# Single replacements in a minibinder against bacterial dihydrofolate reductase

Target, bacterial dihydrofolate reductase: MSLSLIVARASNGVIGKDNKLLWHLSDDMKWFKSCTMGHPVVMGRKTFESLPKLLPGRKHYVLTGDVTYQAPAEVNIFHTPEELLAALPEGENFIIGGGAMYRLFFPYVDKMYITEIERVYEGDTIFLDFDETEWTLISSKEGEGDIPHRFVVYEKK

Starting minibinder: QEPPVHFSAIMPYLLVDLADDYKIDEGEVERHGQAIAGARSEEEYKRRLRALARLVWDEIAAQ

Modelled complex:
Amino acid sequence: MSLSLIVARASNGVIGKDNKLLWHLSDDMKWFKSCTMGHPVVMGRKTFESLPKLLPGRKHYVLTGDVTYQAPAEVNIFHTPEELLAALPEGENFIIGGGAMYRLFFPYVDKMYITEIERVYEGDTIFLDFDETEWTLISSKEGEGDIPHRFVVYEKK
Amino acid sequence: QEPPVHFSAIMPYLLVDLADDYKIDEGEVERHGQAIAGARSEEEYKRRLRALARLVWDEIAAQ
């Protein structure tokens, strides 16, 4: 079992403002789908409740503090990060957000898929600081579009 | 009737992901995505995000 996160951030670390996405990059959205397809996805309850339908080809693992929370049988519900991690299948599993999920699961993350947006944005939600000397850059690919960006992958040393 | 939408930074990603699965016109989805990113107020952002959500929900319901 390995745990990855996937996130897009501005050059100053901002990932959002007032729960709003600040950019639109079509290749980044395709990147999100292509990276996560066929893998379990981990999310908070509010993110899950906003889905009009389960994401095809991806098993859903939902963390919530509400011990009475009910969901369809095919959705896996957990109340602590440790319980959720113990239930993840073999292979690569993706933390998809929101911001609190990145922070809660970061101590267990083996790999980071980061879209580095090469522009400063004002925002109130910052991706956590991490020590780059603890991570190896294993992939870097320039994105296409109106806003300069790169798709990078870090793996824990 | 109205899609239940939580206004979060991840929701445009998830809606576009689903739109691709339901073969919604890529140009139309792109226009919605750009409009959401260009919103200048919370009310405008919510309205535009709901518009994308409605597009996706209507197509899901049609199948």
């Amino acid at each position: 079992m390995s745990l990855s996160l996937i996130v897009a951030r501005a050059s100053n670390g901002v990932i959002g403002k007032d729960n709003k996405l600040l950019w639109h990059l079509s290749d980044d959205m395709k990147w999100f789908k292509s990276c996560t397809m066929g893998h379990p996805v981990v999310m908070g309850r509010k993110t899950f409740e906003s889905l009009p339908k389960l994401l095809p080809g991806r098993k859903h693992y939902v963390l919530t503090g509400d011990v009475t929370y009910q969901a369809p049988a095919e959705v896996n519900i957990f109340h602590t990060p440790e319980e959720l991690l113990a239930a993840l299948p073999e292979g690569e599993n993706f933390i998809i957000g929101g911001g609190a999920m990145y922070r809660l699961f970061f101590p267990y993350v083996d790999k980071m898929y980061i879209t580095e947006i090469e522009r400063v944005y004002e925002g109130d939600t910052i991706f956590l600081d991490f020590d780059e000397t603890e991570w190896t850059l294993i992939s870097s690919k320039e994105g296409e579009g109106d806003i300069p960006h790169r798709f990078v992958v870090y793996e824990k040393k | 009737q109205e899609p239940p939408v939580h206004f979060s930074a991840i929701m445009p990603y998830l809606l576009v992901d689903l739109a691709d699965d339901y073969k919604i016109d890529e140009g139309e989805v792109e226009r919605h995505g750009q409009a959401i990113a260009g919103a200048r107020s919370e009310e405008e952002y919510k309205r535009r995000l709901r518009a994308l959500a409605r597009l996706v929900w209507d197509e899901i319901a049609a199948q």

All structures and changes in binding described here were computational predictions, not measurements.

## E42N

Replacing Glu42, in the binder's third helix, with asparagine gave a higher predicted affinity. The glutamate had made no lasting contact with the target, whereas Asn42 came just within reach of target Asp18 and Lys20. Removing a negative charge near Asp18 may have eased repulsion, although contacts also shifted farther away, where binder Ile10 and Leu14 gained packing and His6 and Met11 lost some. E42N was carried forward.

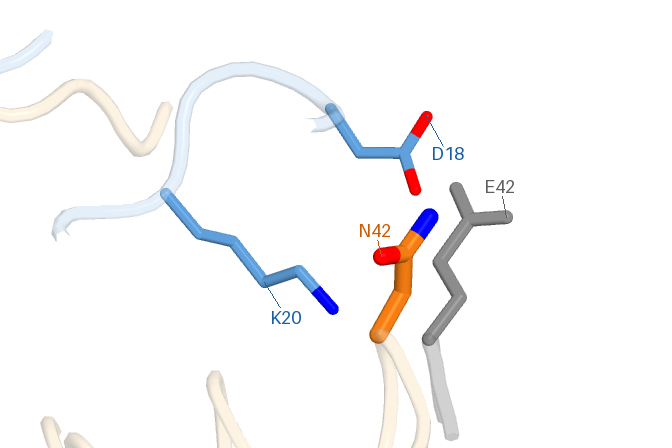
E42N, with the old side chain in gray, the new one in orange, and target residues Asp18 and Lys20 in blue. These views use one predicted model apiece and draw its polar contacts as dashes; a bond that most other predictions lack is treated as absent in the text.

## A9P

With A9P, in the loop leading into the binder's first helix, predicted affinity was higher again. Ala9 had rested against target Leu21 and formed a backbone hydrogen bond with Asn19. Proline gave up that bond but lay against a longer stretch of the target loop: Gly16, Asn19, Lys20 and Leu21. Its ring adds nonpolar surface and restricts the backbone, which together plausibly outweighed the lost bond. This mutant became the best design so far.

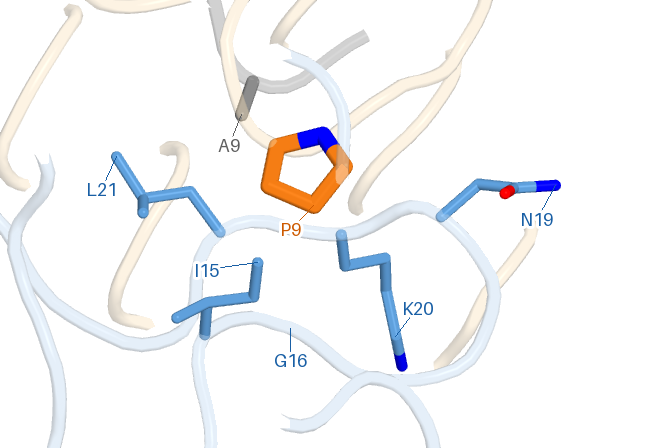
A9P beside target residues Ile15, Gly16, Asn19, Lys20 and Leu21.

## D20E

The D20E replacement in the first helix left predicted affinity about the same. Asp20 had formed a salt bridge with target Lys33, and the longer glutamate reached both Lys30 and Lys33. An extra salt bridge on a protein surface often adds little, because water competes for the charges and flexible side chains lose freedom when they pair. Asp20 stayed.

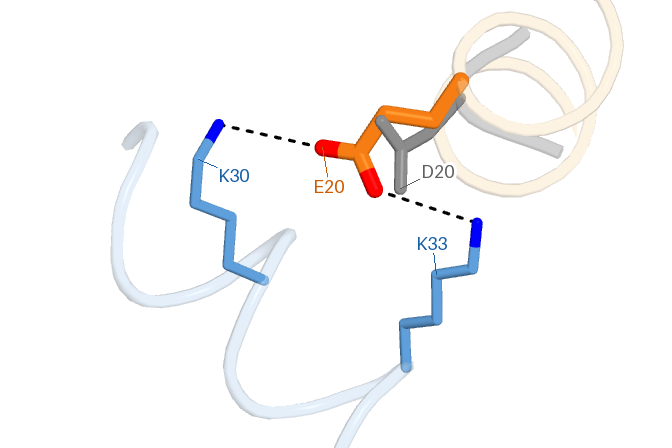
D20E with target Lys30 and Lys33.

## S8D

Predicted affinity hardly moved when Ser8, in the binder's opening loop, became aspartate. Both residues made the same backbone-to-backbone hydrogen bond with target Asn19. A contact made through the main chain can survive a change of side chain, which probably explained the tolerance. The replacement was not kept.

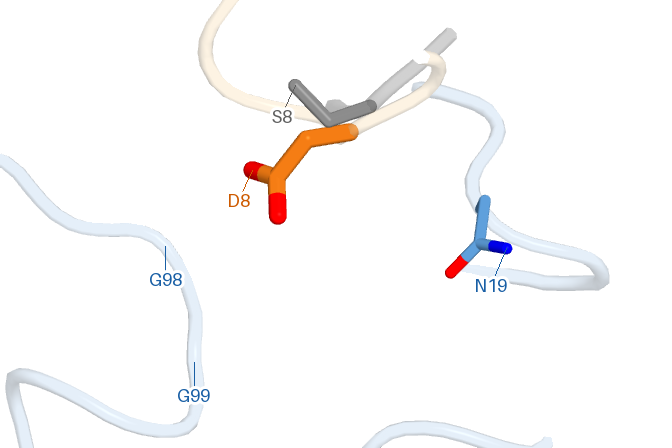
S8D near target Asn19, Gly98 and Gly99.

## E30L

The E30L mutant, altered in the second helix, roughly matched the best design so far in predicted affinity. Glu30 had hydrogen-bonded to target His24 and Ser26, while leucine only grazed them. Binder Gln34 and Ala37 also lost their packing against His24. Since these losses had no evident cost, this patch seemed to contribute little. Glu30 was retained.

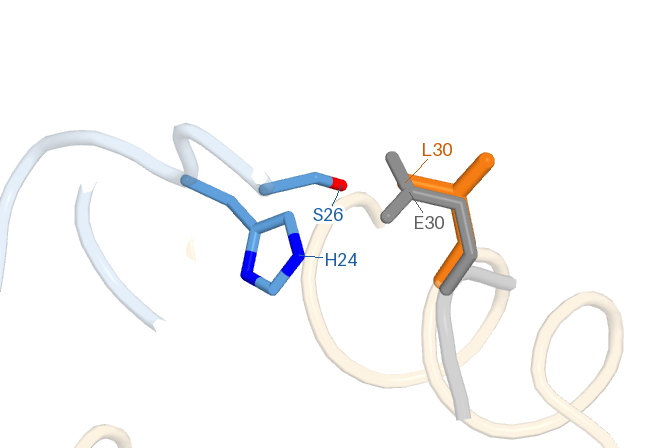
E30L with target His24 and Ser26.

## P12Y

Tyrosine in place of Pro12, in the first helix, made predicted affinity far lower. Proline had sat against target Leu21. Tyrosine kept that contact, added His24 and Met29, and hydrogen-bonded to His24, while binder Ala37 lost touch with that histidine. The contacts alone did not explain so large a drop. The bulky ring may have crowded the site, or proline may have helped shape the start of the helix. The mutant was set aside.

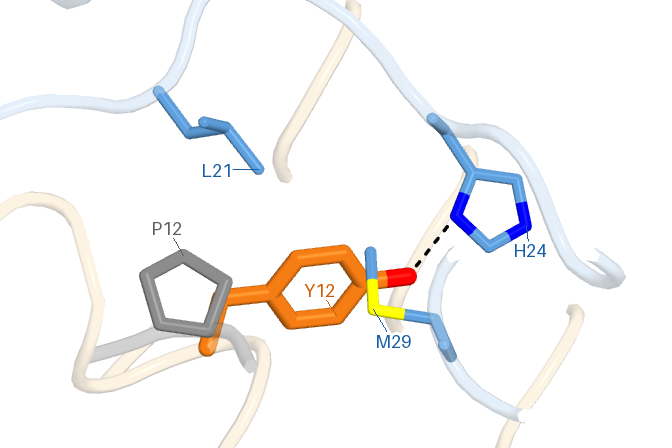
P12Y among target Leu21, His24 and Met29.

## I60W

Predicted affinity was also much lower for I60W, near the end of the third helix. Ile60 had contacted target Pro52 and Lys53, but tryptophan reached only Lys53, and the salt bridge between binder Asp21 and target Arg58 disappeared. The large, flat indole probably fitted this target loop less well than the compact isoleucine, which remained in place.

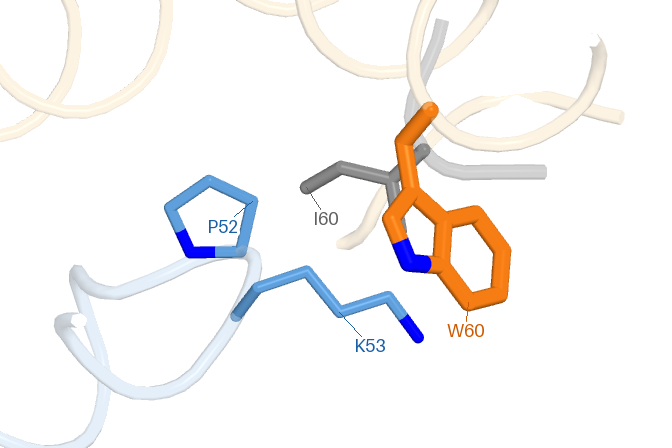
I60W beside target Pro52 and Lys53.

## Q34T

Changing Gln34 to threonine in the second helix made no clear difference to predicted affinity. Glutamine had leaned on target His24, and the shorter threonine scarcely reached it. As with E30L, loosening the second helix's hold on this histidine appeared to cost little. Q34T was not carried forward.

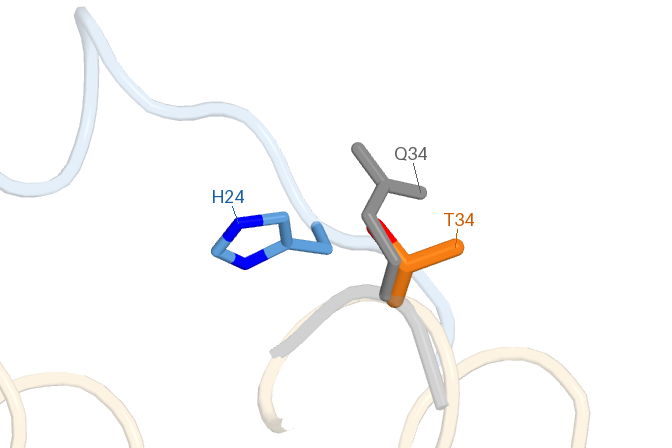
Q34T next to target His24.

## D17Q

The D17Q mutant, changed in the first helix, had a lower predicted affinity. Asp17 had packed against target Lys33 and formed a salt bridge with Arg58. Glutamine made a hydrogen bond to Arg58 instead, touched Phe32 and Lys33, and bonded to the backbone of Met29 and Lys33. These added contacts evidently did not pay, perhaps because a longer polar side chain was costly to fit there and strip of water. Asp17 was kept.

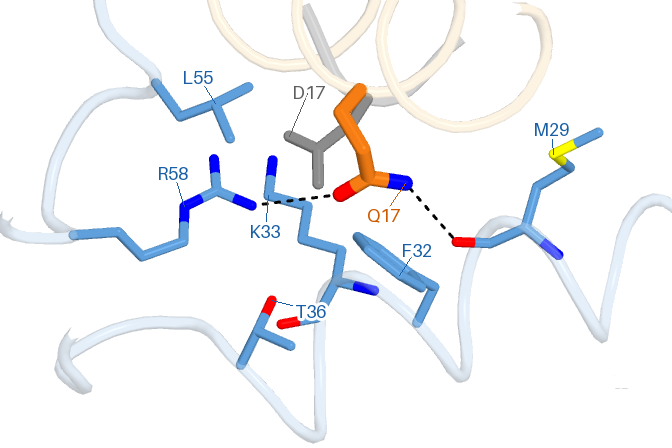
D17Q with target residues including Met29, Phe32, Lys33 and Arg58.

## D17V

Valine at the same position, D17V, left predicted affinity about level with the best design so far. It lost the salt bridge to target Arg58 and packed against Phe32 and Lys33. Nearby, binder Leu18 and Tyr22 gained contacts with target Lys53 and Pro56, respectively, while binder Leu14 lost target Leu55. Loss of charge alone therefore could not account for the glutamine result, and compact nonpolar packing apparently could stand in for the ion pair. The design retained aspartate.

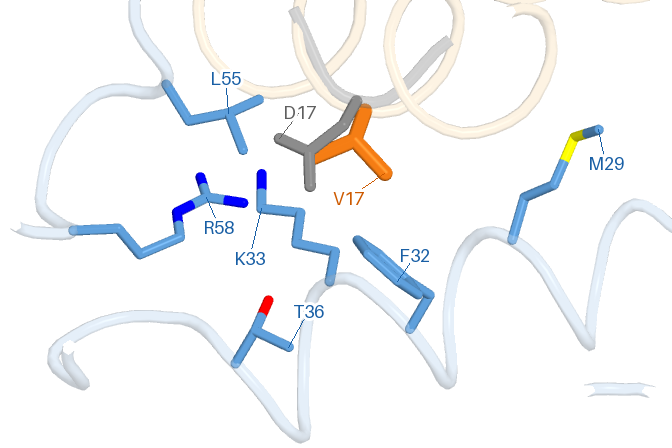
D17V with target residues including Phe32, Lys33, Leu55 and Arg58.

## D21S

Serine in place of Asp21, late in the first helix, led to a higher predicted affinity. Aspartate had formed salt bridges with target Lys33 and Arg58 and touched Pro56. Serine kept the Pro56 contact and hydrogen-bonded to Lys33, and binder Leu18 gained packing against target Lys53. With binder Asp17 and Asp20 already pairing with the same positive residues, a small neutral side chain may have relieved crowding among negative charges. D21S joined E42N and A9P in the best design so far.

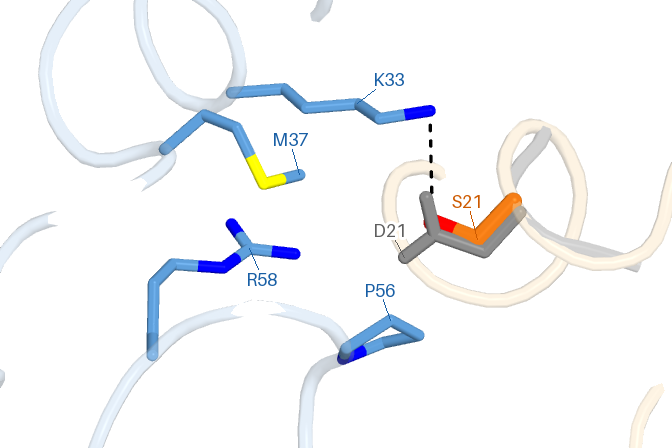
D21S amid target Lys33, Met37, Pro56 and Arg58.

## P4N

Near the binder's N terminus, P4N had little effect on predicted affinity. Pro4 had only brushed target Glu49 and Ser50, and asparagine brushed Glu49 alone. This loop position seemed too peripheral to matter much, and proline stayed.

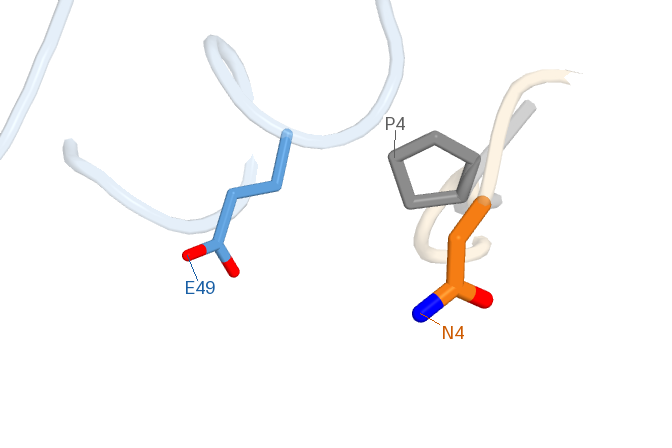
P4N near target Glu49.

## V5L

Predicted affinity was likewise about unchanged by V5L, one residue along the loop. Valine had made glancing contact with target Ser50, and leucine extended that to Glu49 without settling against either. The added nonpolar surface apparently found nowhere to bury itself, and the replacement was dropped.

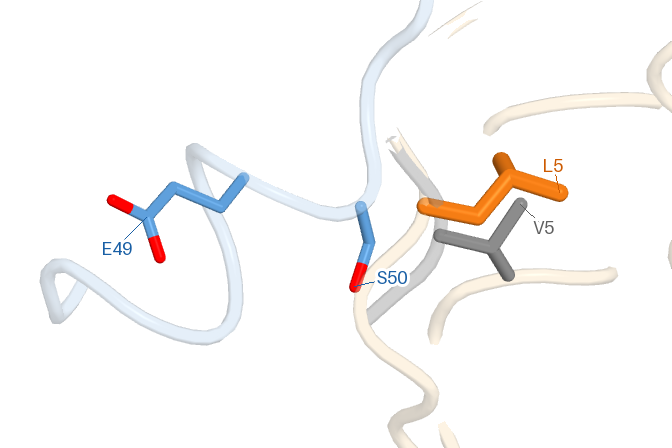
V5L near target Glu49 and Ser50.

## K23G

The K23G mutant, altered in the loop after the first helix, showed no real change in predicted affinity. Neither lysine nor glycine held a consistent contact with the target. The binder's opening loop did rearrange: Ser8 traded its bond with target Asn19 for one with Ser50, and binder Pro9 lost target Lys20 and Leu21. Gains such as binder Asn42 meeting target Lys20 may have offset the losses. Lys23 remained.

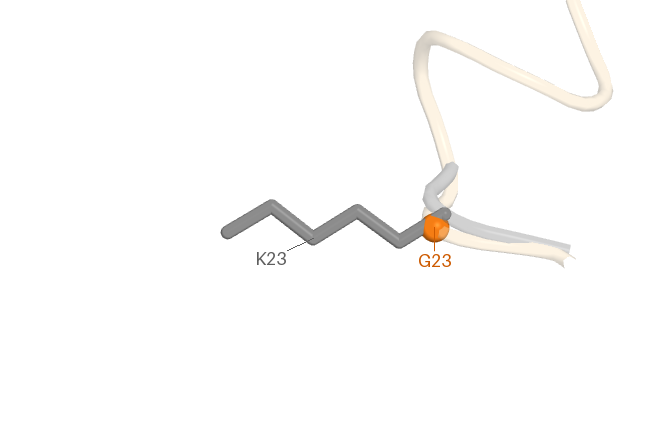
K23G, with no target residue close enough to be drawn.

## Y13A

Cutting Tyr13 in the first helix back to alanine resulted in a lower predicted affinity. Tyrosine had nestled among target Leu21, Asp28, Met29 and Phe32, with hydrogen bonds to Trp23 and Asp28. Alanine kept only a faint contact with Met29, and contacts in the binder's opening loop shifted as well. The site appeared to suit an aromatic ring that both fills nonpolar space and presents a polar tip. Tyr13 was kept.

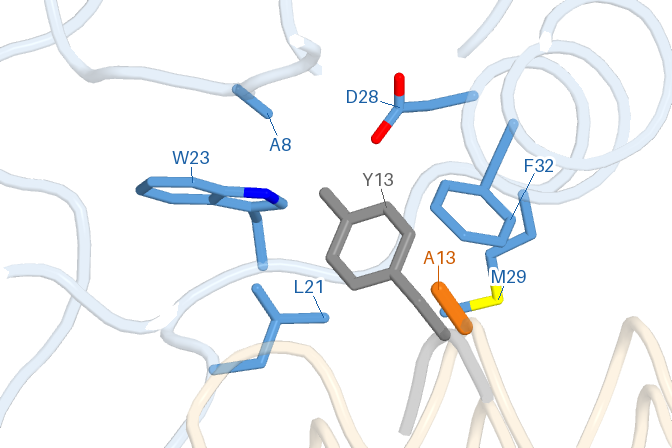
Y13A surrounded by target Ala8, Leu21, Trp23, Asp28, Met29 and Phe32.

## G33T

For G33T, in the second helix, predicted affinity stayed roughly where it was. Glycine and threonine both lay at the fringe of target His24, so the added side chain found no substantial partner. Binder His6 and Ser8 exchanged some contacts with no apparent net benefit, and the mutant was not adopted.

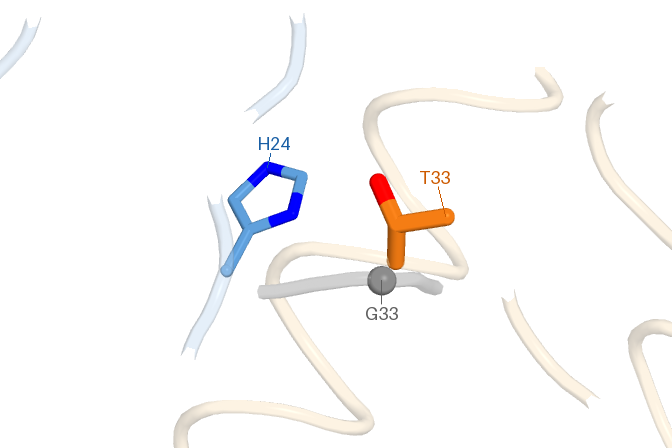
G33T next to target His24.

## L14R

Predicted affinity was far lower once Leu14, in the first helix, became arginine. Leucine had filled a hydrophobic patch formed by target Phe32, Leu51 and Leu55. Arginine kept only Leu55 of these and hydrogen-bonded to the backbone of Thr47 and Phe48, while binder His6 lost its hold on target Lys46 and its bond to Ser50. The new bonds probably could not repay the lost packing and the cost of placing a charge in oily surroundings. Leucine stayed.

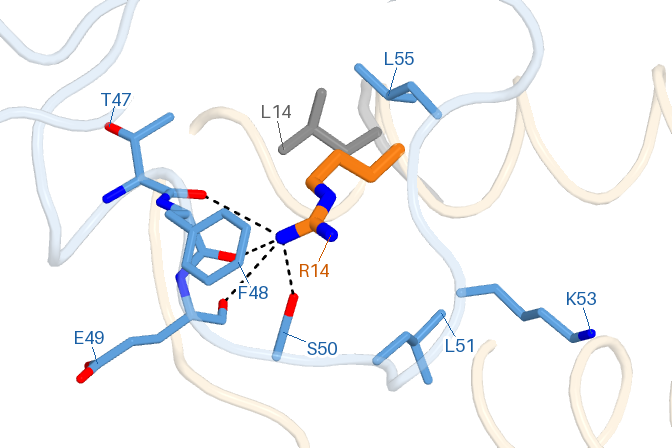
L14R with target residues including Thr47, Phe48, Leu51 and Leu55.

## D20E alongside Ser21

Made in the design that now carried Ser21, D20E once more gave about the same predicted affinity as the best design so far. This time glutamate swapped the salt bridge with target Lys33 for one with Lys30. One surface ion pair seemed as good as the other, and Asp20 was retained.

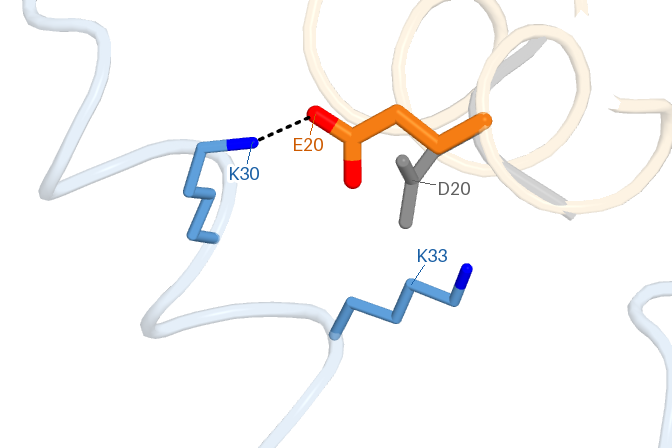
D20E in the Ser21 design, with target Lys30 and Lys33.

## E42N, A9P and D21S together

The best design overall carried E42N, A9P and D21S. Its predicted affinity was far higher than that of the starting minibinder, and its interface was modelled with confidence.

Final minibinder: QEPPVHFSPIMPYLLVDLADSYKIDEGEVERHGQAIAGARSNEEYKRRLRALARLVWDEIAAQ

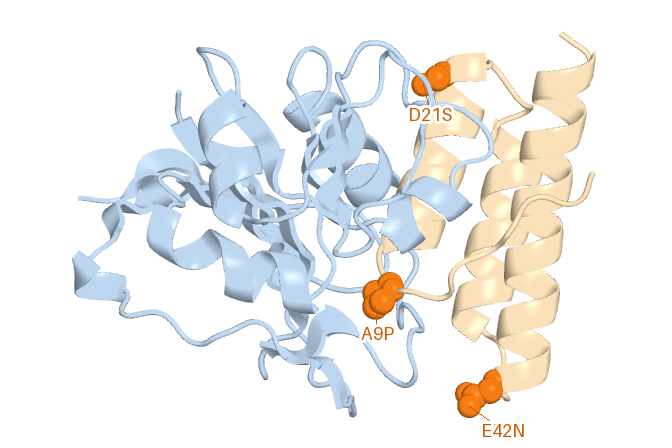
The final complex, with the target in pale blue, the binder in pale orange, and the side chains from A9P, D21S and E42N as orange spheres.

## What this target wanted from a binder

The predictions favored an interface built on the binder's first helix. Tyr13 supplied a ring against target Leu21, Met29 and Phe32, with hydrogen bonds to Trp23 and Asp28, and binder Leu14 supplied a nonpolar side chain for target Phe32, Leu51 and Leu55. Around these anchors, compact residues were preferred: proline at binder positions 9 and 12, against the target loop containing Leu21, and isoleucine at position 60, beside target Lys53.

At the polar edges, the predictions favored neutral hydrogen-bonding residues over acids at binder positions 21 and 42. In the final model, Ser21 bonded to target Lys33 and Asn42 to target Lys20. Binder position 17 accepted aspartate or valine, and position 20 either acid. The replacements tried at positions 4, 5, 8, 23, 30, 33 and 34 made little difference.

The changes to avoid, by these predictions, were removing the ring at binder position 13, putting arginine into the hydrophobic site at 14, placing large aromatics at 12 or 60, and using glutamine at 17. Extra hydrogen bonds and salt bridges were a poor guide to predicted affinity, and what seemed to matter more was whether a side chain's size and polarity suited its surroundings.